Nanobody variants against a NIPSNAP domain-containing protein

The target is a NIPSNAP domain-containing protein from Actinomycetes: MSTVQLRRYQVKSGEMEGFVERWHLVLPARQQYGFEVLFAFVDRSTNQFVWAVSYEGDSDDFDAAEKRLMESPEGAAIRAEYQAADHRGRLPVELLDDMFITKVDVLHQIWPTT

The starting binder is a nanobody, numbered sequentially like the target: QVQLVESGGGLVQPGGSLRLSCAASGFTIDNSIIAWFRQAPGKEREGVSWLFTEDGFATYVDSVKDRFTISRHNANNTVYLQMNMLKPEDTAIYYCAAIDFGKRGNRIRIERYWGQGTQVTVSS

This is the structural model for those sequences.
């Protein structure tokens, strides 16, 4: 059984490329701790970045794993990226207007695979 | 009402020091990012320093690193920017800003509040 977290970010106009570059920098630490990226995409019509991660286990297992990651030396690298200003003096969070972060149910396959 | 009020600006000679204050009201700064931005004449507003109030971590742009220090007073909802070794290039209006995270269910709004600014002039 896996727990899936969906993340949807409303990105400020003109900031998507810079946000995606910074997003890539935090992935290895998450993957090392058992988080698998299911997908990531850019919706240009709404200027949203949408991605999802999964972790083997239930919701409590997911939360415990995220806590272990964020308390780890690798989690410190994630925090360092979130706390670093870019060449224009902007933190990653300054590129966003909103974040929606929620755990979601994965539907079983409901359409043909062929 | 959220308000940020800057003070401590003025005229100072190159190599001098100033301490800016930002007094916040209408919210607690305990789980926010409090930042200083500056805008020189004819230029875009740029970030200078950030204080992550949850854990006390501070960061700076390279041009002010080792000269500026951001800090908070424990009891009075106030953030300071100590500016040392000031250069003419530091001349600008300095703005306090707050980046606050409003969680409502699964949504996290990133709220930005701005002060009115305080002038810093570094000249002979």
């Amino acid at each position: 059984m896996s727990t899936v977290q969906l993340r949807r970010y409303q990105v400020k106009s003109g900031e998507m490329e810079g946000f995606v570059e910074r997003w890539h920098l935090v992935l290895p630490a998450r993957q090392q701790y058992g988080f698998e990226v299911l997908f990531a995409f850019v919706d240009r019509s709404t200027n949203q970045f949408v991605w999802a991660v999964s972790y083997e286990g239930d919701s409590d297992d997911f939360d415990a794993a995220e806590k272990r990651l964020m308390e780890s030396p690798e989690g410190a690298a994630i925090r360092a990226e979130y706390q670093a200003a870019d060449h224009r003096g902007r933190l990653p969070v300054e590129l966003l207007d909103d974040m929606f972060i929620t755990k979601v149910d994965v539907l079983h396959q409901i359409w043909p695979t062929t | 009402q959220v308000q940020l009020v800057e003070s401590g600006g003025g005229l100072v000679q190159p190599g001098g020091s100033l301490r800016l204050s930002c007094a916040a009201s209408g919210f607690t700064i305990d789980n926010s990012i409090i930042a200083w931005f500056r805008q020189a004449p004819g230029k875009e507003r740029e970030g200078v320093s950030w204080l992550f109030t949850e854990d006390g971590f501070a960061t700076y742009v390279d041009s002010v690193k080792d000269r500026f220090t951001i800090s908070r007073h424990n009891a009075n909802n106030t953030v300071y920017l100590q500016m040392n070794m000031l250069k003419p290039e530091d001349t600008a209006i300095y703005y306090c800003a707050a980046i606050d995270f409003g969680k409502r269910g699964n949504r996290i709004r990133i709220e930005r509040y701005w002060g009115q600014g305080t002038q810093v002039t570094v000249s002979s």

All structures and binding effects here come from computation, not measurement.

How should a variant with F to N at position 52, F to I at 57 and R to E at 112 rank against the starting binder? Below it, by prediction. Binder F52 packs against target Q83 and L91, and F57 against Q83; neither replacement keeps a steady contact. Binder E112 trades arginine's backbone hydrogen bonds and salt bridge to target D97 for salt bridges to K12 and R90. The lost packing may outweigh these.

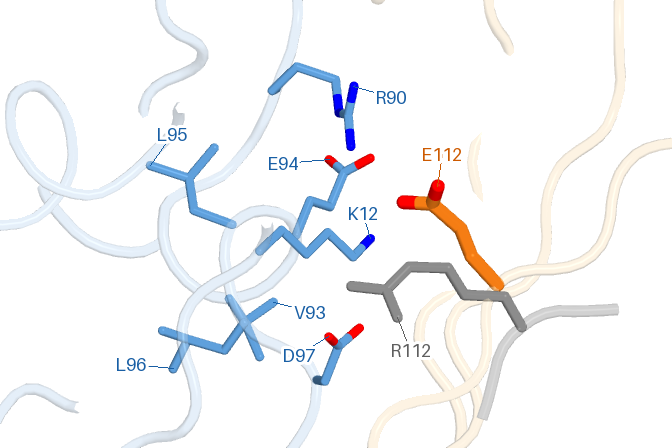
R to E at 112 near target K12, R90 and D97, with the old side chain gray, the new one orange and target residues blue. Here and below, any dashes link polar atoms that lie close in one sampled model; the text counts only contacts that most of the models share.

Suppose we introduce F to V at position 52, F to K at 57, R to N at 109 and R to H at 112: what happens to binding? It is predicted to fall sharply. No reliable bound structure emerges. The mutations remove both CDR2 rings and the CDR3 arginines that pair with target D98 and D97, so blame cannot be divided.

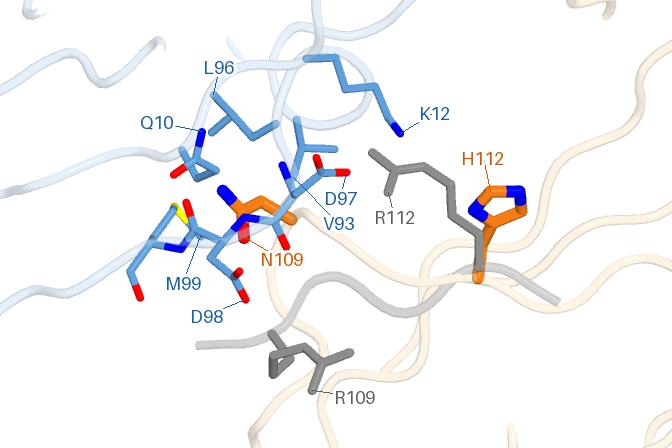
R to H at 112 and R to N at 109, overlaid on the earlier pose, near target K12, D97 and D98.

What happens to binding with N to I at position 106? It likely drops a long way. Binder N106 hydrogen-bonds to target T102 and pairs backbone to backbone with I101. With isoleucine, the binder cannot be placed with confidence. A branched, nonpolar side chain may fit poorly at this end of the paired strand.

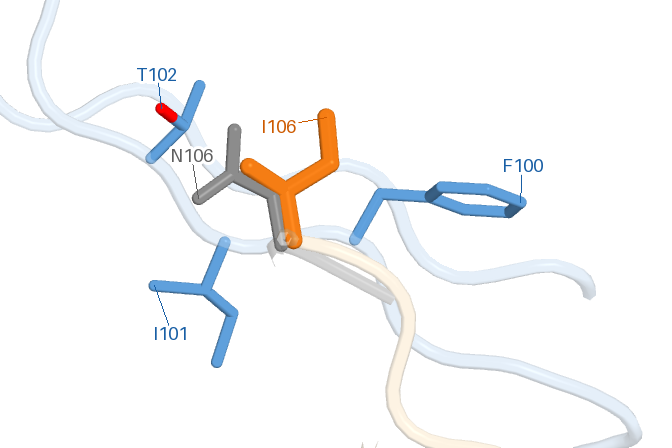
N to I at 106 beside target F100, I101 and T102.

What's the verdict on F to Q at position 57, T to W at 59 and I to V at 110? Unfavorable, with much weaker predicted binding. The bound arrangement becomes uncertain. Binder I110 nestles against target V93, L96, D97 and M99, a largely nonpolar patch that valine may underfill. Tryptophan could also crowd target Q83 and L91, which T59 only grazes.

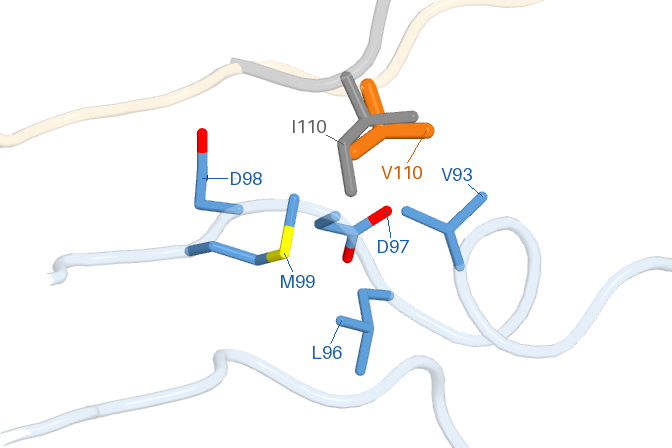
I to V at 110 among target V93, L96, D97 and M99.

Where does F to I at position 57, on its own, stand relative to the incumbent, the best design so far? Ahead in predicted binding, so it becomes the incumbent. Isoleucine still packs against target Q83, while binder D55 gains a hydrogen bond to Q83 and T59 gains one to its backbone. The smaller side chain perhaps lets CDR2 settle closer to this helix.

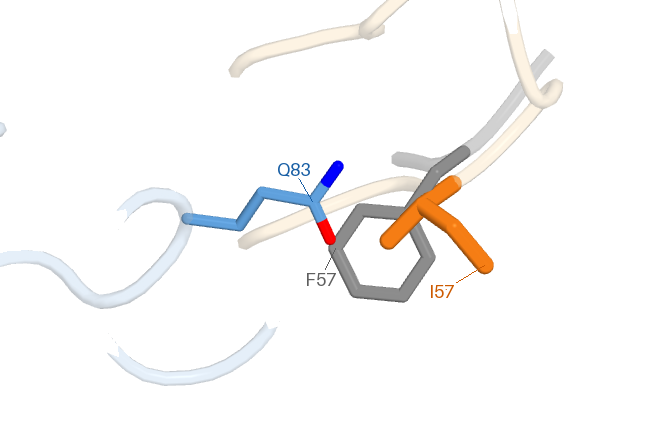
F to I at 57 beside target Q83.

How should F to D at position 52, D to N at 55, R to N at 104 and E to K at 111 rank against the incumbent? Far below it, by prediction. Binder D52 leaves target L91 and only brushes Q83, and N55 loses the hydrogen bond to Q83. Binder R112 also swaps its backbone hydrogen bonds for a salt bridge to target E94. Positions 104 and 111 make no lasting contact either way, which points toward CDR2.

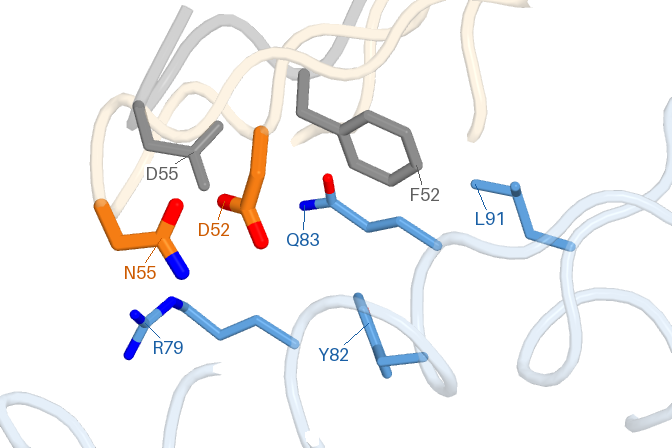
F to D at 52 and D to N at 55 near target Q83 and L91.

If we introduce F to L at position 101, what happens to binding? It is expected to stay put, and the incumbent remains. Binder F101 rests on target V93, whereas leucine hardly reaches it. The ring apparently contributes little.

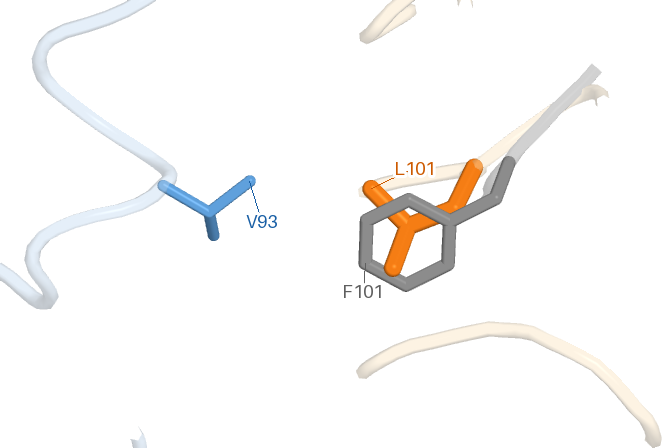
F to L at 101 beside target V93.

What happens to binding with F to L at position 101, R to H at 107 and R to E at 112? It likely goes up, and this variant takes over. Binder H107 replaces a salt bridge to target D98 with a hydrogen bond and packs against D98 and F100. Binder E112 gives up backbone hydrogen bonds and lies near target E94, but turns a like-charge encounter with K12 into a salt bridge. Framework R45 gains a backbone hydrogen bond to target R90. Since L101 alone is neutral, the gain plausibly comes from 107, 112 or both.

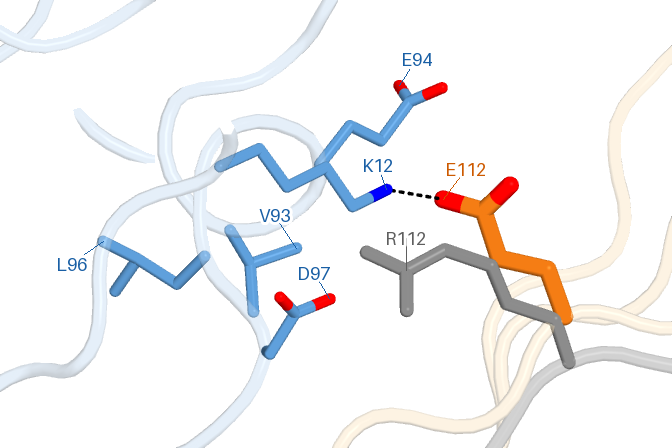
R to E at 112 near target K12, E94 and D97.

What's the verdict on W to E at position 50, F to I at 52, H to I at 107 and I to Y at 108? Strongly unfavorable for predicted binding. No convincing complex forms. Binder W50 covers target A85, G89 and L91 and donates a hydrogen bond to E94; glutamate offers neither the broad surface nor the donor. Binder I108's packing on target M99 is also at stake, and no single cause is isolated.

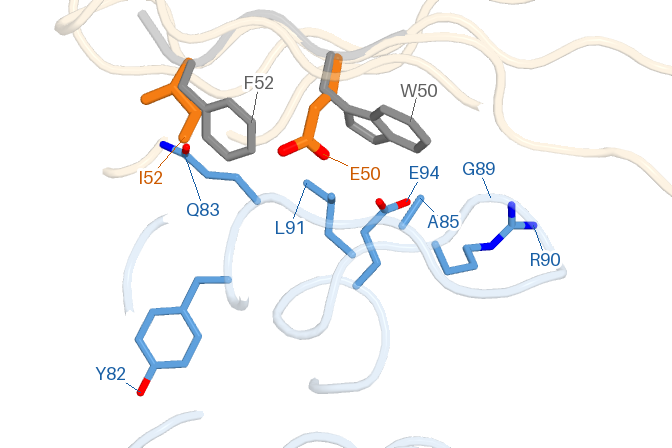
W to E at 50 and F to I at 52, overlaid on the earlier pose, near target Q83, L91 and E94.

Where does E to K at position 111 stand relative to the incumbent? About level in predicted binding, so it is not kept. Neither side chain holds a contact with the target, which probably explains why reversing this CDR3 charge matters so little.

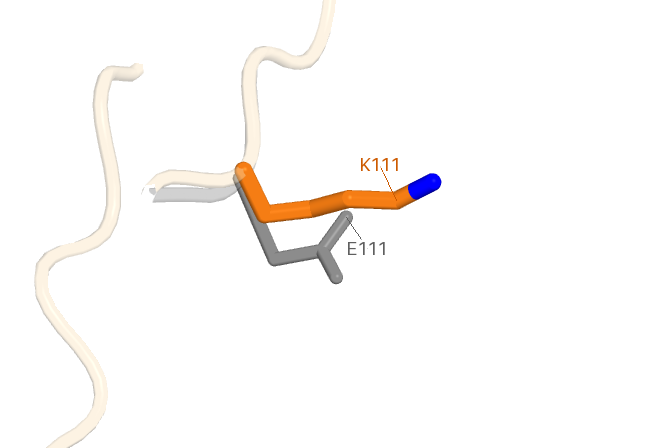
E to K at 111, with no target residue near enough to draw.

How should F to L at position 52, T to A at 59 and R to Y at 109 rank against the incumbent? Far below it, as modelled. The binder's placement is unresolved. Leucine offers target Q83 and L91 less surface, alanine lacks the hydroxyl that bonds to Q83's backbone, and tyrosine cannot form a salt bridge with D98. Any of these could matter.

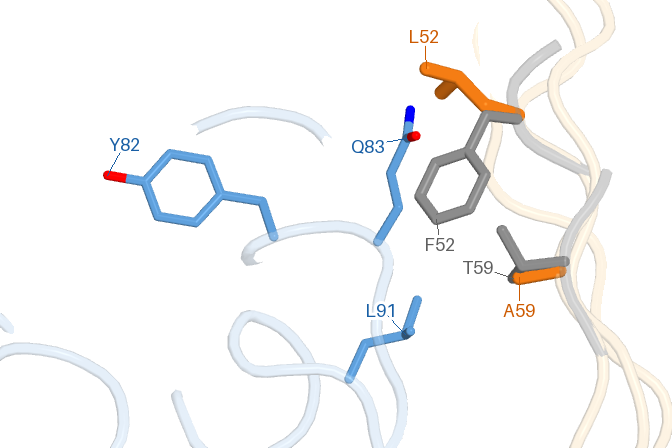
F to L at 52 and T to A at 59, overlaid on the earlier pose, near target Q83 and L91.

Suppose we introduce F to D at position 52, D to N at 55, H to R at 107 and E to K at 111: what happens to binding? It is predicted to decrease greatly. Binder R107 regains its salt bridge to target D98, but D52 and N55 lose their hold on the target. Hydrogen bonds from binder R45, G47 and T59 to target R90, G89 and Q83, respectively, also vanish. Again, the CDR2 pair is the likely culprit.

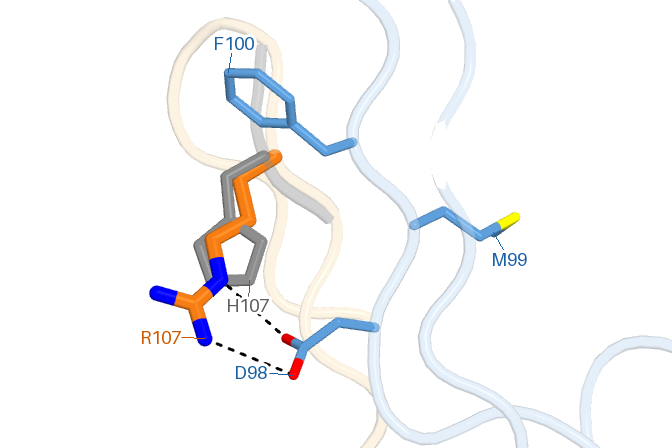
H to R at 107 beside target D98 and F100.

What happens to binding with N to H at position 106, H to R at 107 and R to Q at 109? It likely goes down. Binder H106 keeps the backbone pairing with target I101 but packs on T102 instead of hydrogen-bonding to it. The salt bridge to target D98 passes to binder R107, while Q109 only skims D97 and D98. A charge at 107 seems unable to offset the other changes.

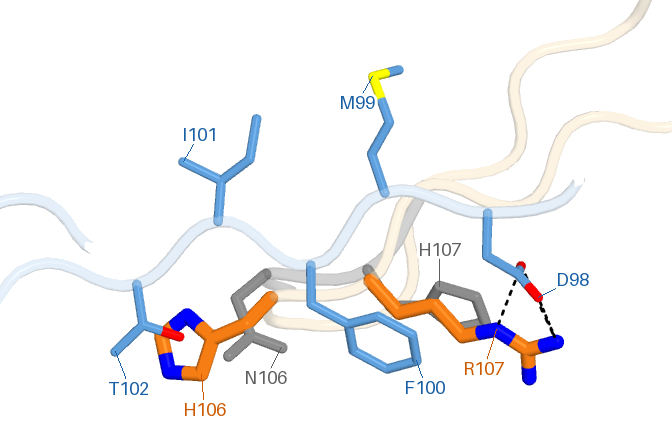
N to H at 106 and H to R at 107 along target D98, F100, I101 and T102.

What's the verdict on A to T at position 58? Neutral: predicted binding is about unchanged, and the incumbent stays. This CDR2 position has no steady target contact with either residue, so the added hydroxyl apparently finds no partner there.

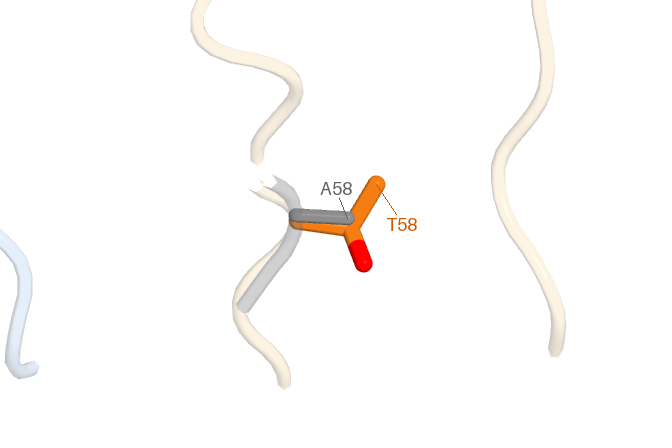
A to T at 58, with no target residue near enough to draw.

Where does a variant with I to V at position 57, A to T at 58, G to Q at 102 and K to D at 103 stand? Ahead of the incumbent in predicted binding, and all four mutations carry forward. Binder V57 still packs on target Q83, and the other three make no lasting contact. Binder N106 even loses its hydrogen bond to target T102, and I110 its packing on D98. The contacts do not explain this gain.

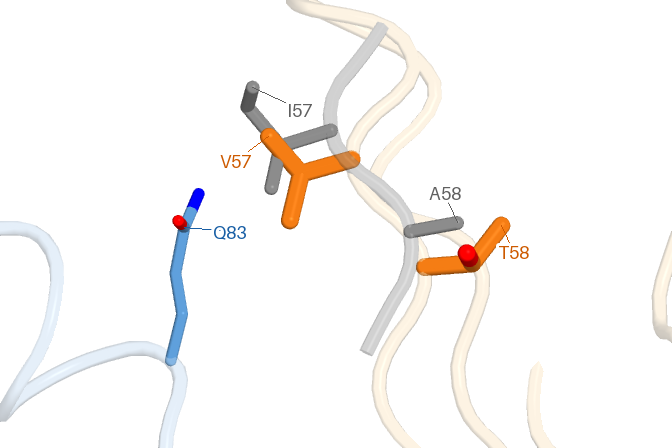
I to V at 57 and A to T at 58 near target Q83.

How should I to L at position 33, V to S at 57, L to W at 101 and I to V at 108 rank against the incumbent? Far below it, by prediction. In CDR1, L33 only grazes target L91, where isoleucine packs. Binder S57 hydrogen-bonds to target Q83 instead of packing on it, and D55 loses its own bond there. Binder W101 scarcely meets target V93, while V108 keeps its hold on M99. Looser nonpolar packing at several sites may add up.

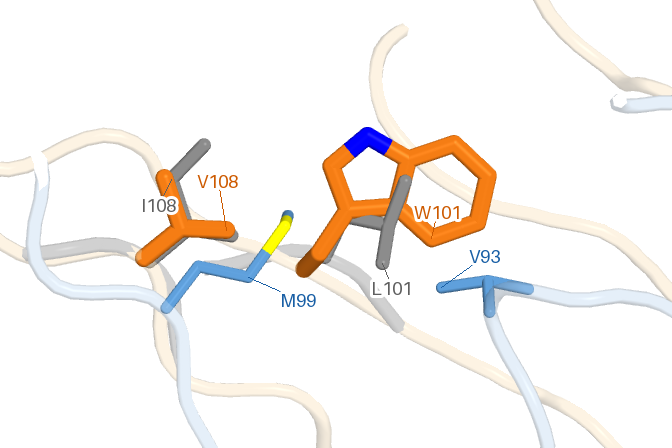
I to V at 108 and L to W at 101 near target M99 and V93.

If we introduce H to I at position 107, I to M at 108 and I to N at 110, what happens to binding? It is expected to fall steeply. The CDR3 strand slips by two residues: binder 108 pairs with target I101 instead of M99, and 110 with M99 instead of D97. Despite some new contacts, including a salt bridge from binder D103 to target K103, the framework loses its grip on target G89 and R90. Polar asparagine may be unable to anchor the strand as I110 does.

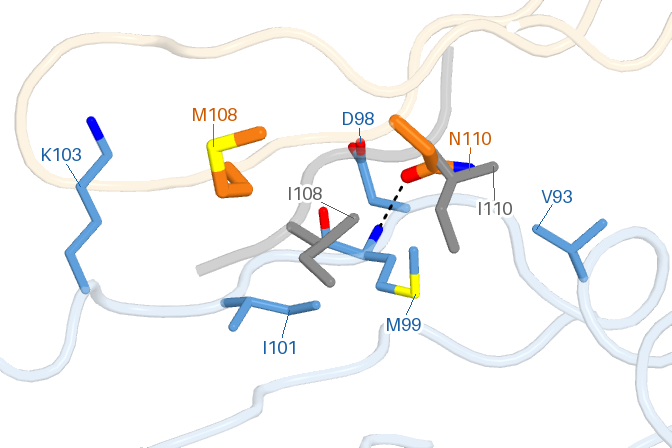
I to N at 110 and I to M at 108, with the old binder overlaid on the new pose, near target M99, I101 and K103.

The best design carries V57, T58, L101, Q102, D103, H107 and E112, and is predicted, with a confidently modelled interface, to bind far better than the start: QVQLVESGGGLVQPGGSLRLSCAASGFTIDNSIIAWFRQAPGKEREGVSWLFTEDGVTTYVDSVKDRFTISRHNANNTVYLQMNMLKPEDTAIYYCAAIDLQDRGNHIRIEEYWGQGTQVTVSS

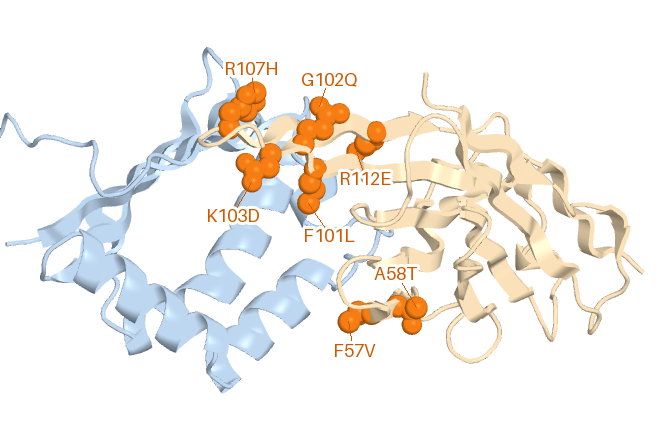
The final complex, with the target pale blue, the binder pale orange and side chains changed from the start as orange spheres.

For this target, the predictions favor a CDR3 strand whose backbone at 106, 108 and 110 pairs with target I101, M99 and D97. They favor asparagine at binder 106 and nonpolar isoleucines at 108 and 110, with H107 and R109 facing target D98 and an acidic residue at 112 facing K12.

Around target Q83 and L91, they favor binder I33, aromatic W50 and F52, a compact branched hydrophobic residue at 57, and hydrogen-bonding D55 and T59. Framework F37, R45 and G47 hold the target's G89 and R90. Binder positions 58, 101 and 111 tolerate the single changes tried.

The predictions argue against isoleucine at 106 and against replacing F52, R109 or I110, although those three are only ever changed alongside other mutations.